Designing a minibinder against glyceraldehyde-3-phosphate dehydrogenase

The target is bacterial glyceraldehyde-3-phosphate dehydrogenase.

Target sequence: MALKLAINGFGRIGRLVFREAMKHDEFEVVAVNDLTDAGQLAHLLKYDSVHGIYDAEVNADEDSFVVNGQRVKVYAEKDPAQLPWAN

Starting binder sequence: SNEDYDNEPLKGIPEATVYFPLPDKVYAFKFARRFSTRREAKNFARELIEALRELGKALERGVSEDEAVRRFAEEFARIAGGDYEIEQLN

Modelled complex:
């Protein structure tokens, strides 16, 4: 059974943790939170100049991005305590 | 070259939180470690994910949530280098 993760802060470290988690089938990253929209986060994930181009299919819609067919919900909460998984 | 790329200084936001929802509780593993190079950051991410894999394996073997998280917390403290927080939610 896949272990579910959520990531608050999708900067370079958060994206690196994401890329590493996705190497293992036992994880599912179900959501991320950052103050940038899903399209921008997907672009930074795919074309991160620090970590290189991500070897994965990355697409975005209005409130999520999809990585190799796995959907990741995108939240933009300034206060992490307001995230649905924080309670 | 790959060596030059991996040795470039890593700049940017140091803070992130990984939420790991377990059957009884939700844990937040917050870290704000800074890294001198991309290699250091890549090694951090690899070690963190491996520690989370071990947490998952312990749960599959029937280790209690409290004990599995305690084991992970010891490893997380070493990996995070002293600038971290573990918070139990719910």
């Amino acid at each position: 059974m896949a272990l579910k993760l959520a990531i608050n802060g999708f900067g370079r470290i958060g994206r690196l943790v994401f890329r590493e988690a996705m190497k293992h089938d036992e994880f599912e990253v179900v959501a991320v939170n950052d103050l940038t929209d899903a399209g921008q986060l997907a672009h930074l994930l795919k074309y991160d100049s620090v970590h290189g181009i991500y070897d994965a299919e990355v697409n975005a819609d209005e409130d999520s991005f999809v990585v190799n067919g796995q959907r990741v919900k995108v939240y933009a909460e300034k206060d992490p305590a307001q995230l649905p998984w924080a309670n | 070259s790959n060596e030059d790329y991996d040795n470039e200084p890593l700049k940017g936001i140091p803070e992130a939180t990984v939420y790991f929802p377990l059957p009884d509780k939700v844990y937040a593993f917050k870290f704000a470690r800074r890294f001198s190079t991309r290699r250091e950051a890549k090694n951090f991410a690899r070690e963190l994910i491996e520690a989370l894999r071990e947490l998952g394996k312990a749960l599959e073997r029937g280790v209690s949530e409290d004990e599995a998280v305690r084991r992970f917390a010891e490893e997380f403290a070493r990996i995070a280098g002293g600038d971290y927080e573990i918070e139990q939610l719910n």

Every structure and every change in binding described here is a computed prediction, not a measurement.

What happens when the starting binder, the first parent, receives V18M in strand 1 and A45L in helix 2?

Result: The variant is predicted to bind much more weakly. Like alanine, L45 rests against target L16 and V17, but it also reaches target E20, while binder R46 loses E20 and binder L48 loses V17. Leucine may wedge the helix away, though M18, which only grazes the target, could contribute. The parent stays, as it does whenever a round brings no improvement.

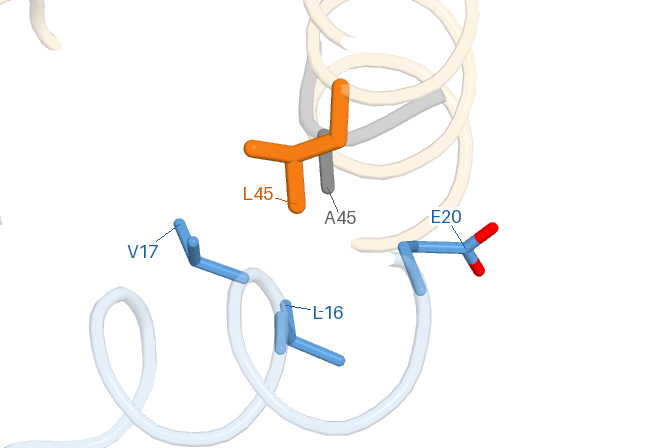
A45L is shown with target L16, V17 and E20, with the old side chain gray, the new one orange and target residues blue. Only one of the repeated predictions is pictured each time, with dashes for its possible hydrogen bonds; only those that persist from model to model count as bonds in the text.

How does the parent respond to Y5F in helix 1 and R53H in helix 2?

Result: The modelled interaction gets weaker. Lacking tyrosine's hydroxyl, F5 loses the hydrogen bonds to the backbone of target V50 and H51. H53 trades a salt bridge with target E26 for a hydrogen bond and leaves target H24. Either loss could matter.

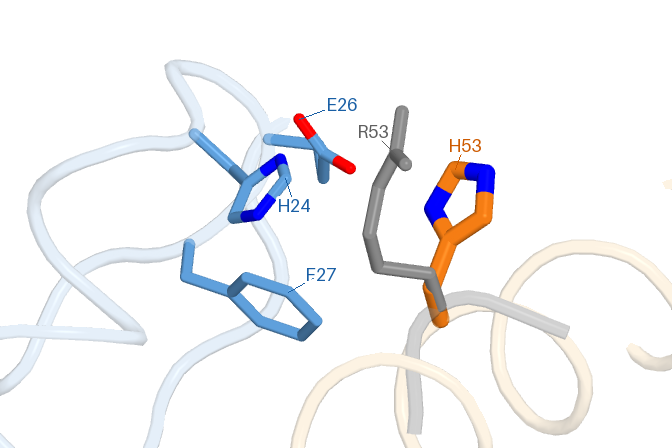
R53H is shown with target H24, E26 and F27.

What if V18M accompanies F44V, R46V and R53A in helix 2?

Result: The combination is computed to be strongly unfavorable. M18 now meets target V17 and V46 retains target E20, but V44 falls out of contact. A53 keeps target F27 while losing H24 and the E26 salt bridge. The shorter helix side chains probably cover the target less well.

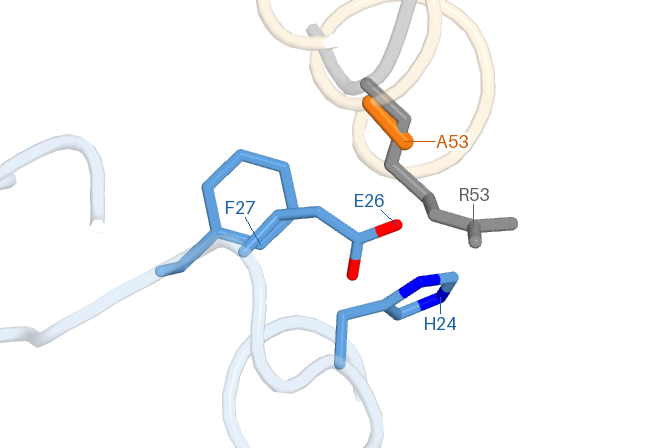
R53A appears beside target H24, E26 and F27.

What do I49L and R53P do in helix 2?

Result: Predicted binding becomes much weaker. L49 keeps isoleucine's partners and adds target V17, whereas P53 loses target H24 and E26. Proline may also distort the helix, although this round cannot separate the substitutions.

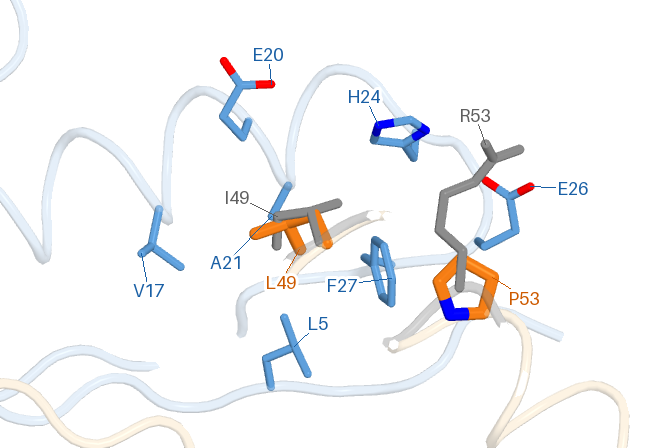
I49L and R53P are shown with target L5, V17, E20, A21, H24, E26 and F27.

How does V18E fare alone?

Result: This design is predicted to bind more weakly. Valine lightly brushes target L5, A6 and V17, while glutamate finds no stable partner. The binder shifts, and its R53 no longer rests against target E26. A charge probably suits this nonpolar patch poorly.

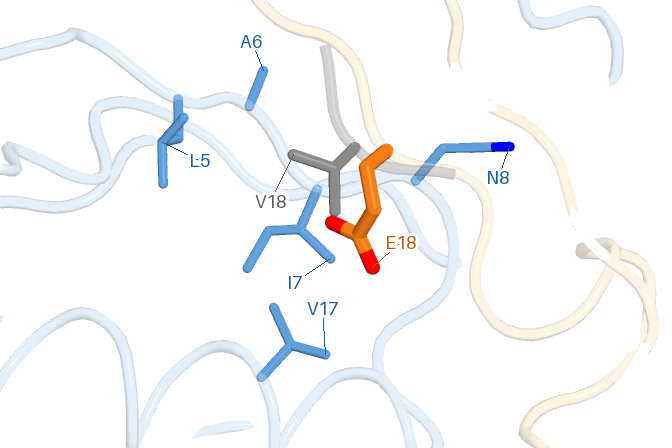
V18E appears with target L5, A6, I7, N8 and V17.

What follows from T17L in strand 1 with R38V, R46Y and I49E in helix 2?

Result: The modelled interaction gets far weaker. The binder cannot be placed reliably, so its new contacts are unknown. In the parent, I49 lies against target E20, A21 and F27, where glutamate could face both charge repulsion and nonpolar surroundings.

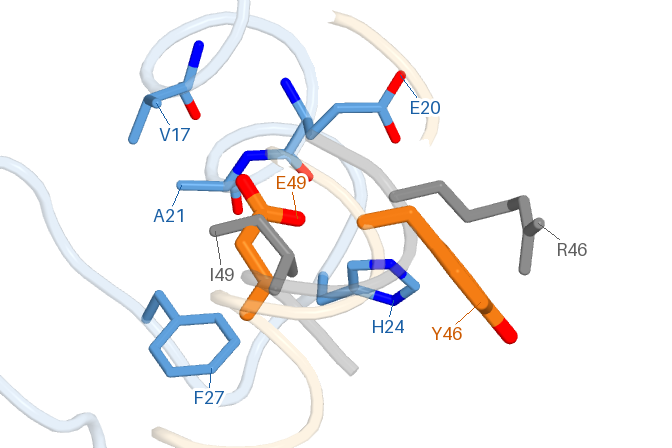
I49E and R46Y are shown with target V17, E20, A21, H24 and F27.

What about A41I, F44I and I49V in helix 2, with N90L at the binder's tail?

Result: Together they are computed to be strongly unfavorable. I41 gains packing against target I13 and L16, and L90 against target N87. However, I44 loses touch, V49 no longer reaches target F27, and binder R46 and R53 lose packing against target E20 and E26, respectively. The helix may be seated less well.

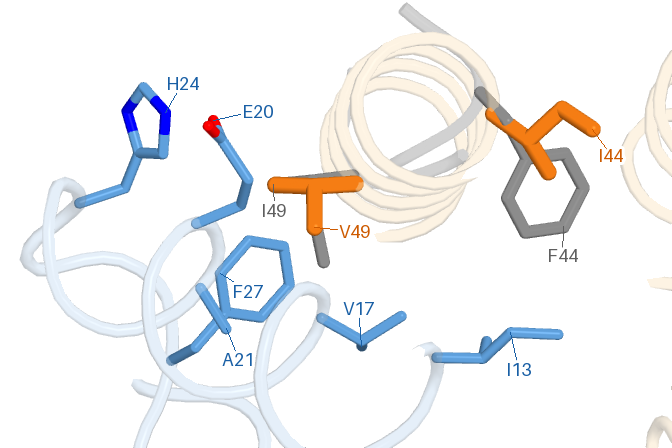
I49V and F44I appear with target I13, V17, E20, A21, H24 and F27.

What happens when F20Y in strand 1 joins A45L?

Result: Much weaker binding is predicted. Y20 keeps target L3 but loses L5. L45 again reaches target E20 as binder R46 and L48 lose their partners, and binder I49 leaves target A21. The repeated pattern suggests crowding at position 45.

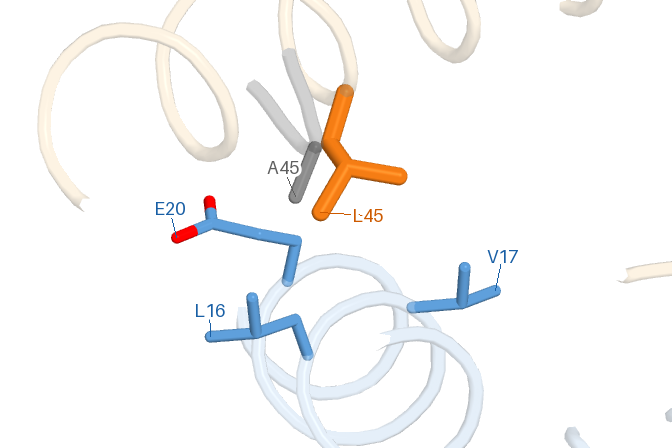
A45L appears beside target L16, V17 and E20.

What does A45F do by itself?

Result: The modelled interaction weakens sharply. No trustworthy arrangement of the complex emerges. Alanine fits closely against target L16 and V17, so an aromatic ring probably has no room, in keeping with both leucine variants.

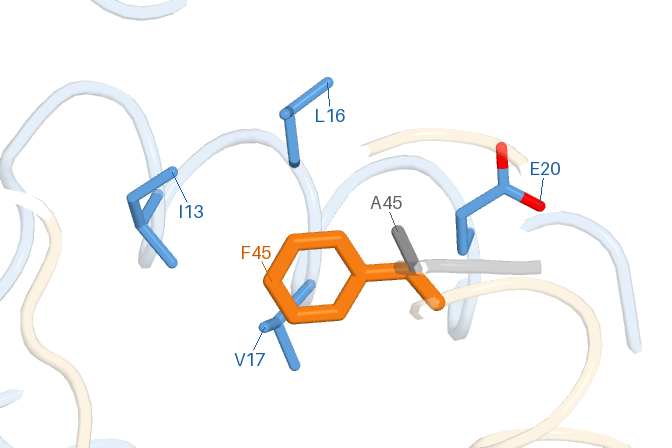
A45F is shown with target I13, L16, V17 and E20.

How does Y19I in strand 1 affect the design?

Result: It is predicted to bind more tightly and becomes the parent. I19 keeps the backbone hydrogen bond to target A6 and the packing against A6 and W85, giving up target N8. Binder P14 also meets target I13. Isoleucine's branched, nonpolar side chain favors strands and may suit this pairing better.

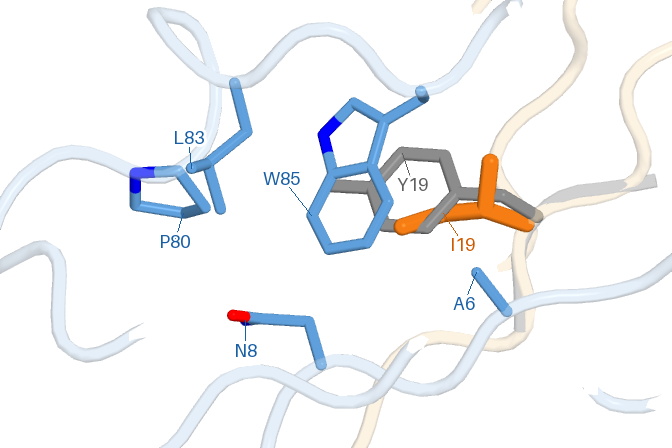
Y19I appears with target A6, N8, P80, L83 and W85.

What if this parent takes T17H in strand 1 and L48W in helix 2?

Result: The pair is computed to be unfavorable. H17 preserves the backbone hydrogen bond with target N8 and adds further hydrogen bonding and packing there. W48, like leucine, contacts target V17. These contacts do not explain the decline.

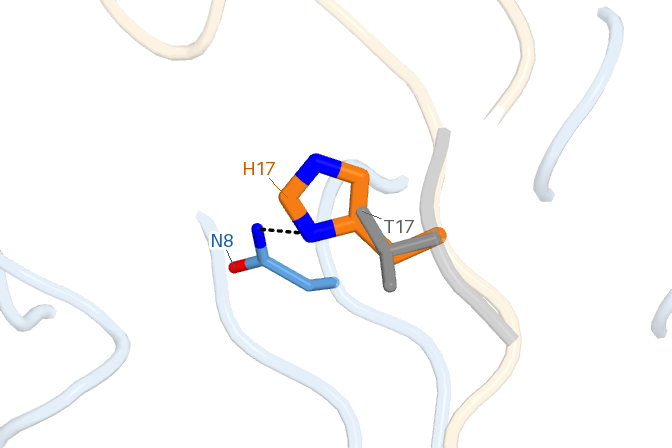
T17H is shown beside target N8.

What comes of P14Q in strand 1 and E87R in strand 3?

Result: The modelled interaction gets stronger, and both substitutions carry forward. Q14 touches target I13 as proline does, and neither residue at 87 holds a steady contact. The contacts offer no clear reason, though removing proline might relax the strand.

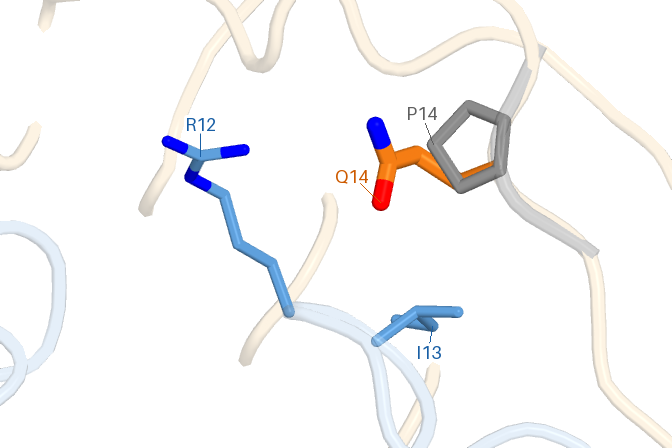
P14Q appears with target R12 and I13.

How do the loop substitutions K11R and S36E fare with F20L in strand 1 and E50P in helix 2?

Result: Tighter binding is predicted, making this the new parent. L20 retains target L5, and the other substituted positions stay out of steady contact. Elsewhere, binder A45 reaches target E20, binder R46 forms a salt bridge with it, and binder V26 moves from target A86 to W85. These adjustments may outweigh the packing that binder R53 loses against target H24 and F27, but no single substitution can take the credit.

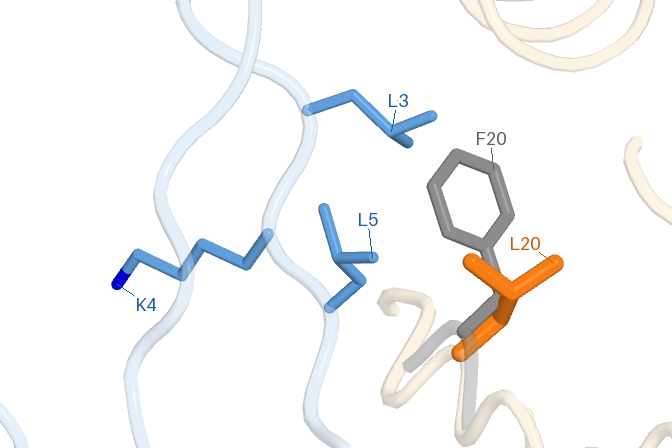
F20L is shown with target L3, K4 and L5.

What about D6N in helix 1 with R38V, K42F and L52F in helix 2?

Result: Predicted binding is about the same, so the parent stays. N6 makes no lasting contact, and V38 touches target V50 without arginine's hydrogen bond. F42 adds target H51, F52 exchanges target L3 for L5, and binder R46 loses its salt bridge. Gains and losses may cancel.

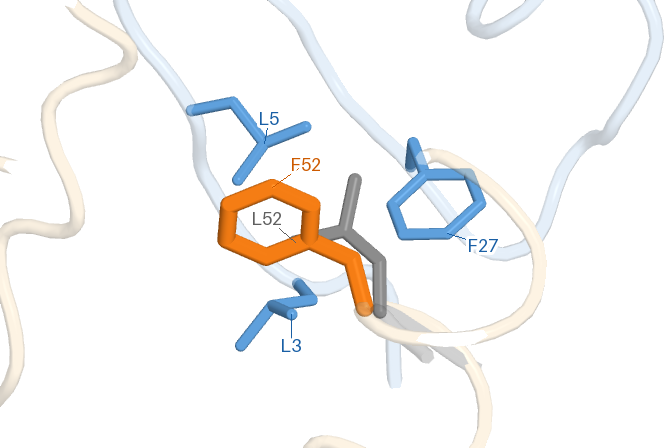
L52F appears with target L3, L5 and F27.

What does I19K do in strand 1?

Result: The substitution is computed to be unfavorable. K19 keeps target A6 and W85 and adds a hydrogen bond to the backbone of target P80. However, binder V26, L55 and L89 lose target W85, L3 and A81, respectively. As the comparison with tyrosine also suggests, a compact nonpolar side chain seems to fit better here.

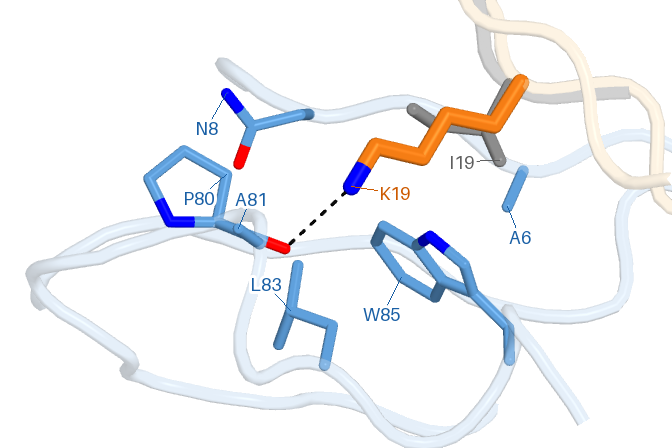
I19K is shown with target A6, N8, P80, A81, L83 and W85.

What happens with N2Y and D6L near the binder's beginning, E15Q in strand 1 and R87Y in strand 3?

Result: The modelled interaction is essentially unchanged in strength, and the parent stays. These positions at most graze the target, before and after. Binder D4 gains target H51 and binder Y5 gains target R19 and S49, perhaps offsetting the loss of binder R38's hold on target V50 and binder R46's salt bridge.

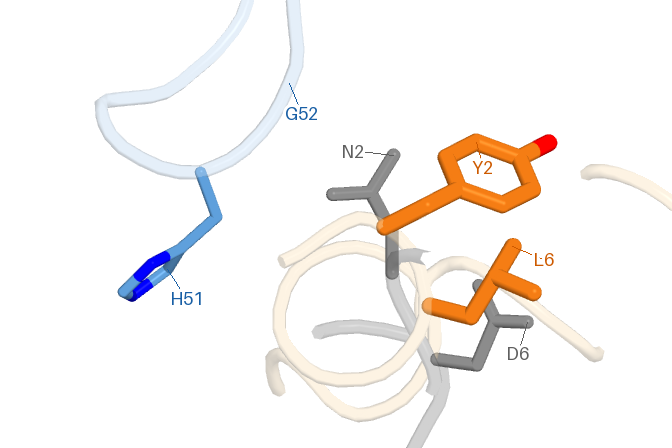
N2Y and D6L appear with target H51 and G52.

How does the parent respond to V18I in strand 1 and I49W in helix 2?

Result: The variant is predicted to bind more weakly. I18 only brushes target A6. W49 keeps target H24 and F27 but loses E20 and A21, and binder P21 leaves target K4 and A86. Tryptophan may be too bulky, although its effect is not isolated.

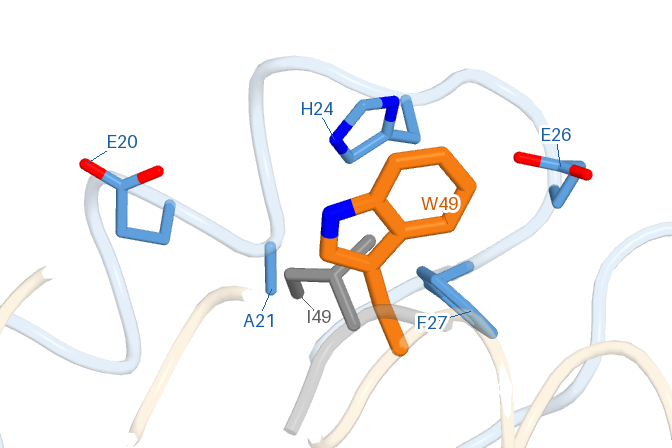
I49W is shown with target E20, A21, H24, E26 and F27.

The best design carries K11R, P14Q, Y19I, F20L, S36E, E50P and E87R. Its interface is modelled with confidence, and it is predicted to bind far more tightly than the start.

Final sequence: SNEDYDNEPLRGIQEATVILPLPDKVYAFKFARRFETRREAKNFARELIPALRELGKALERGVSEDEAVRRFAEEFARIAGGDYEIRQLN

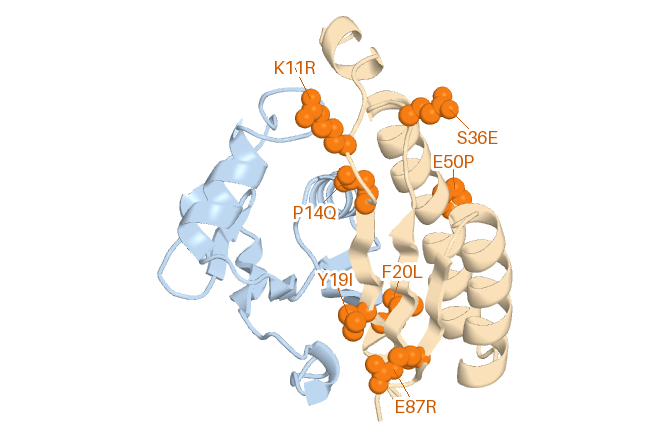
The whole final complex is shown with the target pale blue, the binder pale orange and side chains that differ from the start as orange spheres.

Against this target, the predictions favor a binder strand whose positions 17 and 19 pair with the backbone of target N8 and A6. Isoleucine does better at 19, beside target W85, than tyrosine or lysine. Nonpolar binder L20 and P21 cover target L5, and glutamate at binder position 18 is best avoided.

Along binder helix 2, the predictions favor a small alanine at 45 against target L16 and V17, leucine at 48 against V17, and isoleucine at 49 against A21 and F27. Arginines at 46 and 53 supply salt bridges to target E20 and E26. Bulk at 45 is the clearest thing to avoid. Every variant replacing binder I49 or R53 also fares worse, though each carries other substitutions too.